Edits to a minibinder against an Actinomycetes DNA-binding protein

The target was a DNA-binding protein from Actinomycetes, or possibly one domain of it.

Target sequence: MPDAASTDLPTREFLLVLDRPLEPADEERLRSEGLEDAAPLTENGHGMLAVGRQAATLTDAVASAVTQVRAAGLEVVRVLGPETDLVALSTVARRLGRTYESVRLLAAGKRGPGGFPVPVSGDGAALYSWTAVAAWAREHLDAPVQPDDDARVIAAADHLLAARALVARDEREALLAALV

Starting binder: SEEERIEREERAIEILKELEKEKRYYIRKIREAWKKGDREKYLYYKAQLERVIRYYAKALKALA

In silico complex, binder last:
């Protein structure tokens, strides 16, 4: 049905994590709601939708997709990007213009203002979220760190969903509408 | 040594980035099959993705 002119907008790719596994009836509702661009999949026991949506901005794609998925009766709890955000401390050091030892001490809490993001991996591996480290560095250090707009949008959407999950339904109008 | 630790971390990141490329490829194939209603390809690529996700999880734990 769509022709070449209707596909000029870039495809925005991201994942939506659901609060429960998908059932066959959910998949049928996705199709009937026009969500052919949101493919069901499972990762580590979580229901997920792989979204590939043409939109002028990533923000528009994420917002409209979450809205439609909720209209289909599904609850979205996370938004994830398509690419890994993982870096080693050596990469952090290079990007911040610091020595490895300096960054190691920041990460250990033995230097600086504290609150360095925790590692992404579980046991002793030194892999970190660059988005988290960059945000921390901009806020707590004078290091010039360029933002990644797509990663920022994904992180913002993800944080807003986490905040929404903490708010009772009868508090949502007052808290989310007023504070955001 | 510090140099050996750094080298292992960078090698691990490289492995994870290669698995991430594979993950993106299979997710794209899943989306294409889903959009077309091609259930056979959809299920095939989902199985491939599950394999990659298991390898990714193992690689992350091996770096712990």
């Amino acid at each position: 049905m769509p022709d070449a002119a209707s596909t000029d907008l870039p495809t925005r790719e991201f994942l939506l994590v659901l609060d429960r596994p998908l059932e066959p009836a959910d998949e049928e509702r996705l199709r009937s709601e026009g969500l052919e661009d949101a493919a069901p999949l499972t990762e580590n026991g979580h229901g997920m939708l792989a979204v590939g949506r043409q939109a002028a901005t990533l923000t528009d794609a994420v917002a409209s997709a979450v809205t439609q998925v909720r209209a289909a009766g599904l609850e979205v709890v996370r938004v994830l990007g398509p690419e890994t955000d993982l870096v080693a401390l050596s990469t952090v050091a290079r990007r911040l213009g610091r020595t490895y030892e300096s960054v190691r001490l920041l990460a250990a809490g033995k230097r600086g203002p504290g609150g360095f993001p925790v590692p992404v991996s579980g046991d002793g591996a030194a892999l970190y979220s660059w988005t988290a480290v960059a945000a921390w560095a901009r806020e707590h250090l004078d290091a010039p760190v360029q933002p990644d707009d797509d990663a920022r949008v994904i992180a913002a959407a993800d944080h807003l969903l986490a905040a929404r999950a903490l708010v009772a339904r009868d508090e949502r109008e007052a808290l989310l509408a007023a504070l955001v | 040594s510090e140099e050996e630790r750094i080298e292992r971390e960078e090698r691990a990141i490289e492995i994870l980035k290669e698995l991430e490329k594979e993950k993106r490829y299979y997710i794209r194939k899943i989306r294409e099959a889903w959009k077309k209603g091609d259930r056979e390809k959809y299920l095939y690529y989902k199985a491939q993705l599950e394999r990659v996700i298991r390898y990714y999880a193992k690689a992350l734990k091996a770096l712990a």

All structures and outcomes below were computed with a structural model and remain unverified by experiment.

(1) The first mutant changed E to Y at position 2, E to R at position 20 and L to I at position 63 of the starting binder, the initial template. Binder E2 had no stable partner, E20 rested on target T84, and L63 shared a backbone hydrogen bond with target A125. Predicted affinity was essentially unchanged, and the template was kept. Y2 hydrogen-bonded to target E101 and R20 to the backbone of target E83, while I63 touched A125 without the backbone bond. Gains and losses may have cancelled.

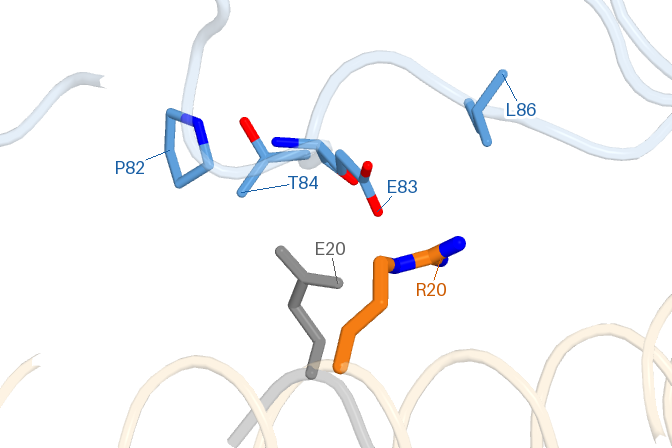
E to R at position 20 near target P82, E83, T84 and L86, with the old side chain gray, the new one orange and target residues blue. These views use one predicted model apiece and draw its polar contacts as dashes; some don't hold up in repeat predictions, and the text doesn't count them.

(2) E to K at position 2 and E to K at position 10 reversed two charges that had no lasting contact with the target. The mutant drew level in the prediction and was set aside. Neither lysine found a partner, which probably explains the indifference.

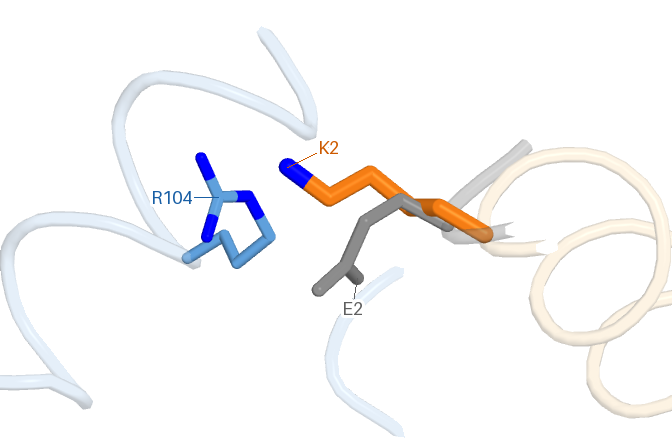
E to K at position 2 near target R104, with the old binder superimposed on the new pose.

(3) E to Y at position 2 was tested alone, replacing the same unengaged glutamate. No appreciable change in binding was predicted, so the template stood. The tyrosine lay against target Y100, and binder R24 formed a salt bridge with target E83, but these contacts apparently added little.

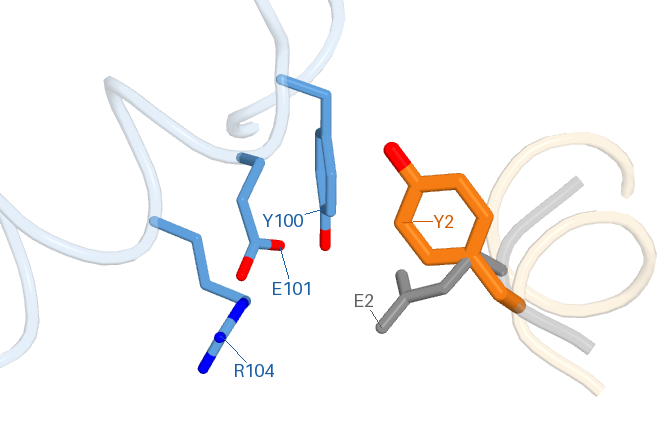
E to Y at position 2, with target Y100, E101 and R104.

(4) This mutant combined E to K at position 10, K to R at position 23 and I to S at position 30. Binder E10 was unpaired, K23 formed a salt bridge with target E43, and I30 grazed target A39 and P40. Predicted affinity held steady, and the edits were dropped. R23 kept the bridge, as suits a conserved positive charge, and also reached target T84 and the P82 backbone. K10 stayed free and S30 made only marginal contact.

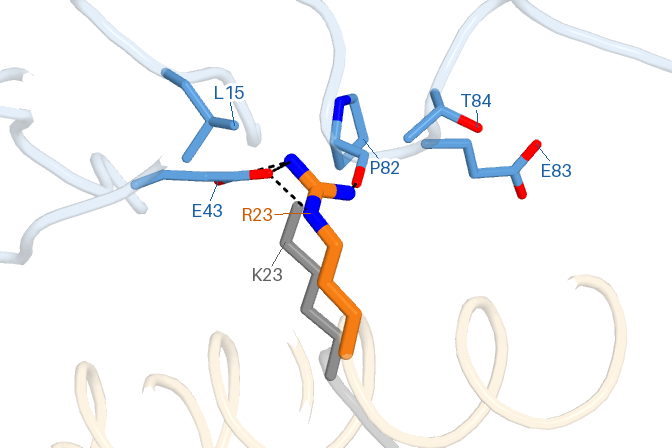
K to R at position 23, with target L15, E43, P82, E83 and T84.

(5) I to F at position 30 accompanied K to L at position 46. Binder I30 had brushed target A39 and P40, and K46 had brushed target P40 and L41. The mutant came out far behind in the prediction and was discarded. It could not be placed reliably on the target, so no contacts explained the result. Crowding by the phenyl ring was one possibility.

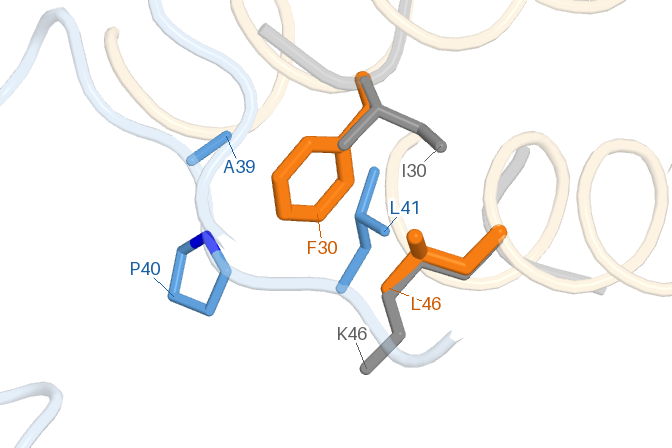
K to L at position 46 and I to F at position 30, overlaid on the template pose near target A39, P40 and L41.

(6) The edits were E to L at position 9 and W to K at position 34. Binder E9 had no regular partner, whereas W34 nestled among target E27, L30, R31, E36, A39 and P40, with hydrogen bonds to target R31 and the L35 backbone. The pair was expected to reduce affinity sharply and was rejected. No dependable pose emerged. A flexible lysine probably could not replace the broad indole ring, although that edit was not isolated.

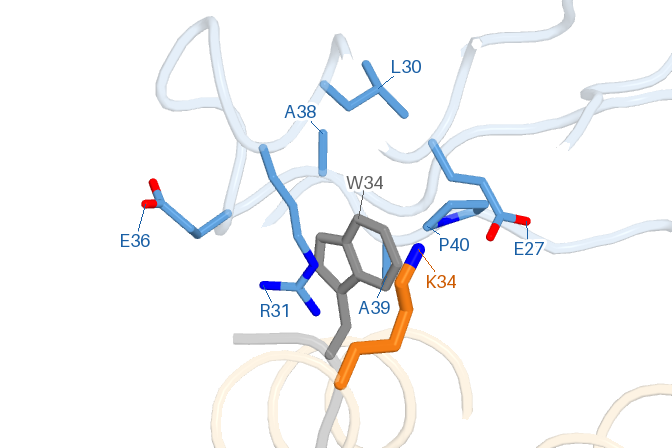
W to K at position 34, overlaid on the template pose near target E27, L30, R31, E36, A39 and P40.

(7) R to L at position 24 and K to V at position 46 replaced residues that lightly touched the target, R24 at P82 and E83, and K46 at P40 and L41. Predicted affinity increased, and this mutant became the template. L24 settled against target P82 and E83, while V46 only skimmed L41. Elsewhere, binder E9 gained a hydrogen bond to target Y100, and binder K23 lost its salt bridge. Leucine may have suited the nonpolar proline ring better than arginine, but neither edit could be credited alone.

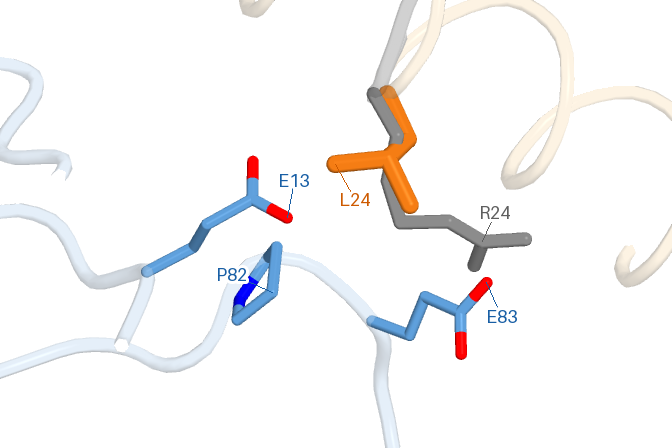
R to L at position 24, with target E13, P82 and E83.

(8) E to A at position 9 shortened a side chain that now hydrogen-bonded to target Y100 and lay against both Y100 and A125. This single edit was predicted to diminish binding greatly and was not kept. The binder's placement became uncertain. Alanine has no carboxylate to meet the tyrosine hydroxyl, suggesting that the glutamate helped anchor this end of the first helix.

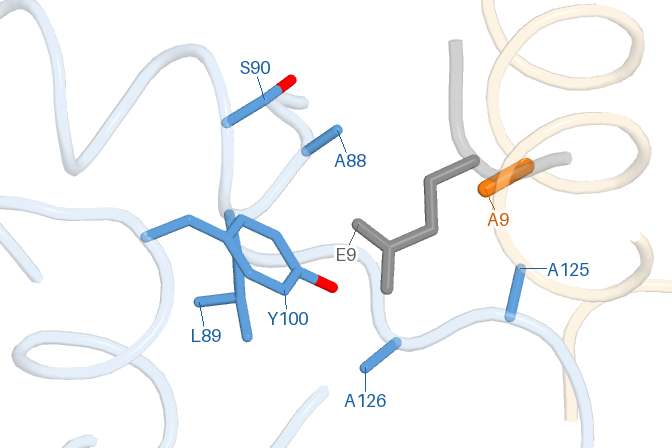
E to A at position 9, overlaid on the template pose near target S90, Y100 and A125.

(9) L to H at position 49 altered a second-helix residue resting on target L41. The mutant came out ahead in the prediction and took over as the template. Histidine leaned on the same L41, so the contacts did not explain the gain. A more polar side chain may have suited the neighborhood of target T42 and E43.

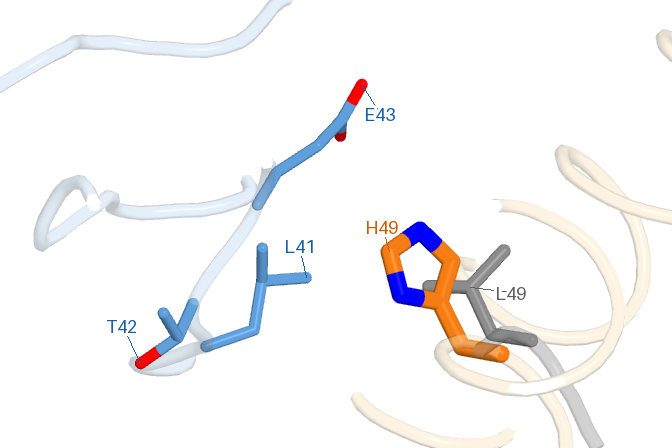
L to H at position 49, with target L41, T42 and E43.

(10) Next came E to K at position 9, E to K at position 20 and H to I at position 49. Binder E9 and E20 had hydrogen-bonded to target Y100 and T84, respectively, and H49 had touched target L41. Predicted affinity decreased steeply, leaving the template in place. The binder shifted, and none of the new residues held a contact. Lysine cannot accept hydrogen bonds as glutamate does, a plausible cause, though the edits were not separated.

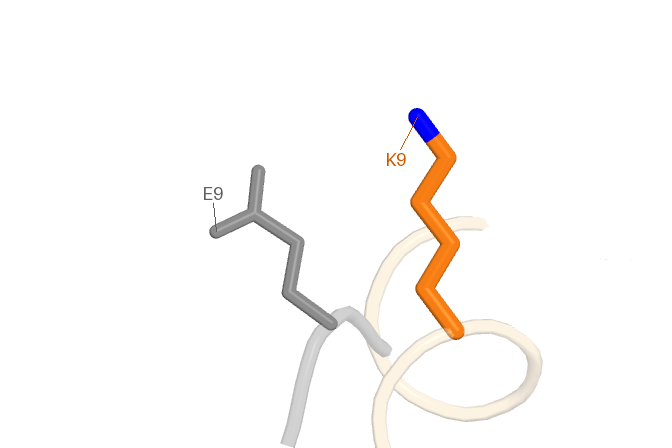
E to K at position 9, with the old binder superimposed on the new pose and no target residue near enough to draw.

(11) This mutant carried E to Q at position 2, R to K at position 8 and Y to L at position 42. Binder E2 lay on target Y100 near the like-charged E101, R8 grazed target A125, and Y42 hydrogen-bonded to the backbone of target P40. The prediction was roughly a tie, and the template stayed. Q2 and K8 kept similar contacts, while L42 lost the hydrogen bond. Renewed bonds from binder W34 to target R31 and L35 may have compensated.

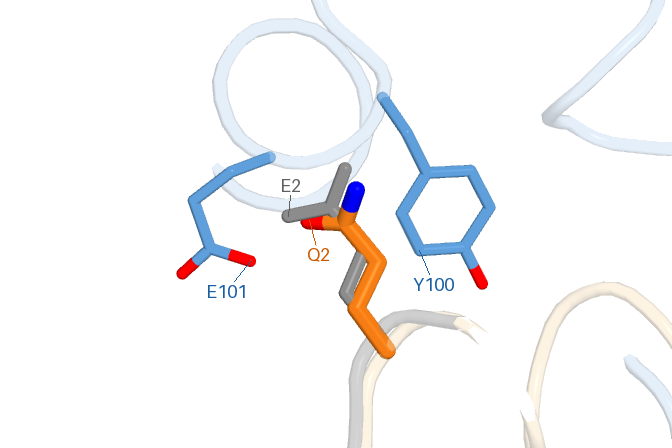
E to Q at position 2, with target Y100 and E101.

(12) E to V at position 2 removed the acidic group beside target Y100 and E101. Expected affinity stayed about the same, and the edit was not adopted. Valine still touched Y100, suggesting that repulsion from E101 had cost little.

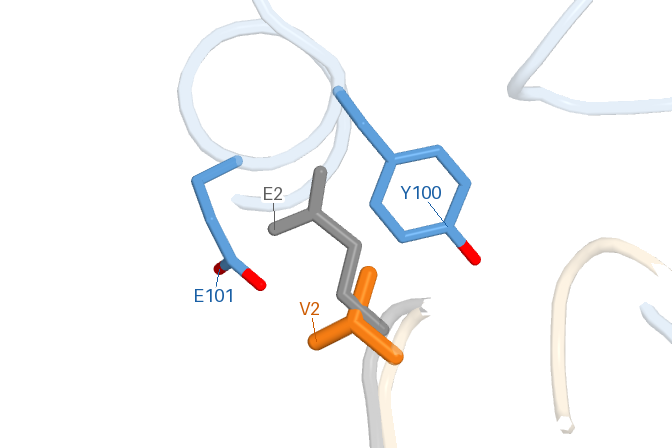
E to V at position 2, with target Y100 and E101.

(13) E to H at position 2 placed a ring where glutamate had met target Y100. The mutant finished neither ahead nor behind in the prediction and was set aside. Histidine contacted target E101 instead. Like the other edits here, it suggested a tolerant position at the interface's edge.

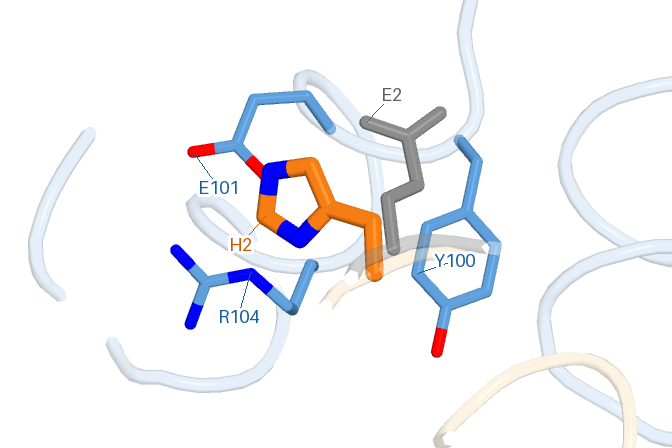
E to H at position 2, with target Y100, E101 and R104.

(14) L to I at position 24 reshaped a side chain that, in this template, only skimmed target E13, P82 and E83. Predicted binding was much the same, so leucine remained. Isoleucine sat against P82 and E83, and either isomer seemed adequate for this loop.

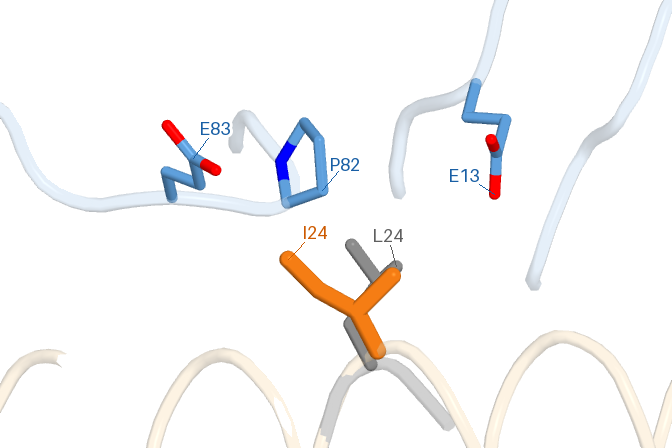
L to I at position 24, with target E13, P82 and E83.

(15) I to L at position 30, R to Y at position 31 and A to H at position 64 were combined. Binder I30 had grazed target A39 to L41, while binder R31 had formed a salt bridge with target E13 and lain across A50, V51 and G52. Binder A64 had shared backbone hydrogen bonds with target D123 and G124. The edits were predicted to diminish binding severely and were abandoned. In a shifted pose, L30 met target L41, Y31 lacked the salt bridge, and H64 touched D123 without the backbone bonds. Either polar loss could have been responsible.

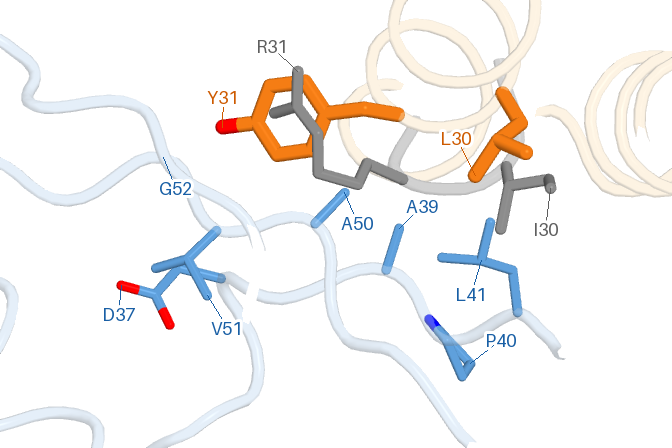
R to Y at position 31 and I to L at position 30, with target A39, L41, A50 and G52.

(16) Y to W at position 42 joined I to A at position 53 and L to F at position 60. Binder Y42 had bonded to the backbone of target P40, I53 had touched target E43, and L60 had no persistent partner. The combination was predicted to boost binding and became the template. W42 kept the hydrogen bond while covering target E27 and P40, A53 still met E43, and F60 reached target S121. The larger aromatic groups may have buried more surface, but their separate contributions were unresolved.

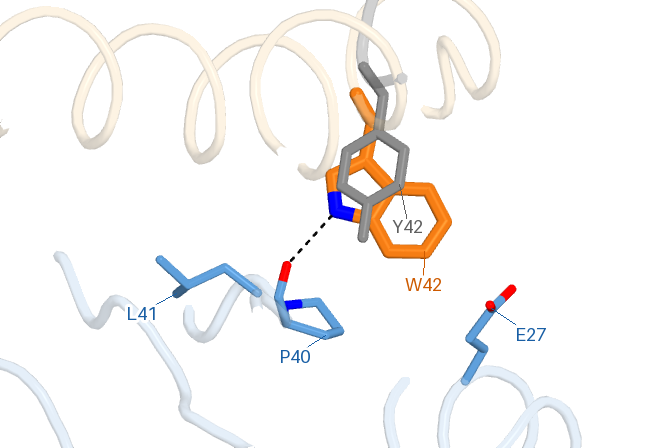
Y to W at position 42, with target E27, P40 and L41.

Mutant 16 was the best design overall and came out far ahead of the starting binder in the prediction. It carried the new residues L24, W42, V46, H49, A53 and F60.

Final binder: SEEERIEREERAIEILKELEKEKLYYIRKIREAWKKGDREKWLYYVAQHERVARYYAKAFKALA

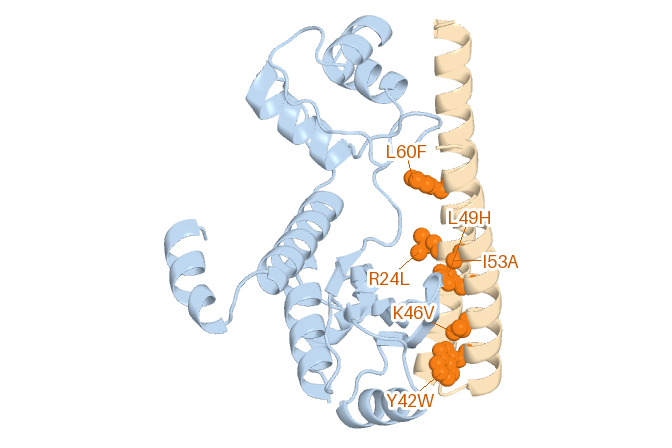
The final complex, with the target pale blue, the binder pale orange and side chains that differ from the start as orange spheres.

Against this target, the predictions favored a first helix with both polar anchors and nonpolar packing. The clearest case was glutamate at binder position 9, bonded to target Y100. Combined edits also pointed to tryptophan at 34 against the target patch spanning E27 to P40, arginine at 31 opposite target E13, and alanine at the terminal position 64, with its backbone bonded to the target loop around D123.

Predicted gains came with histidine at 49 beside target L41 and, as grouped edits, with aliphatic residues at 24 and 46 and large aromatics at 42 and 60 alongside alanine at 53. Position 2 tolerated every replacement tried. The predictions disfavored alanine at 9 and, with less certain attribution, lysine at 20 or 34, phenylalanine at 30, tyrosine at 31 and histidine at 64.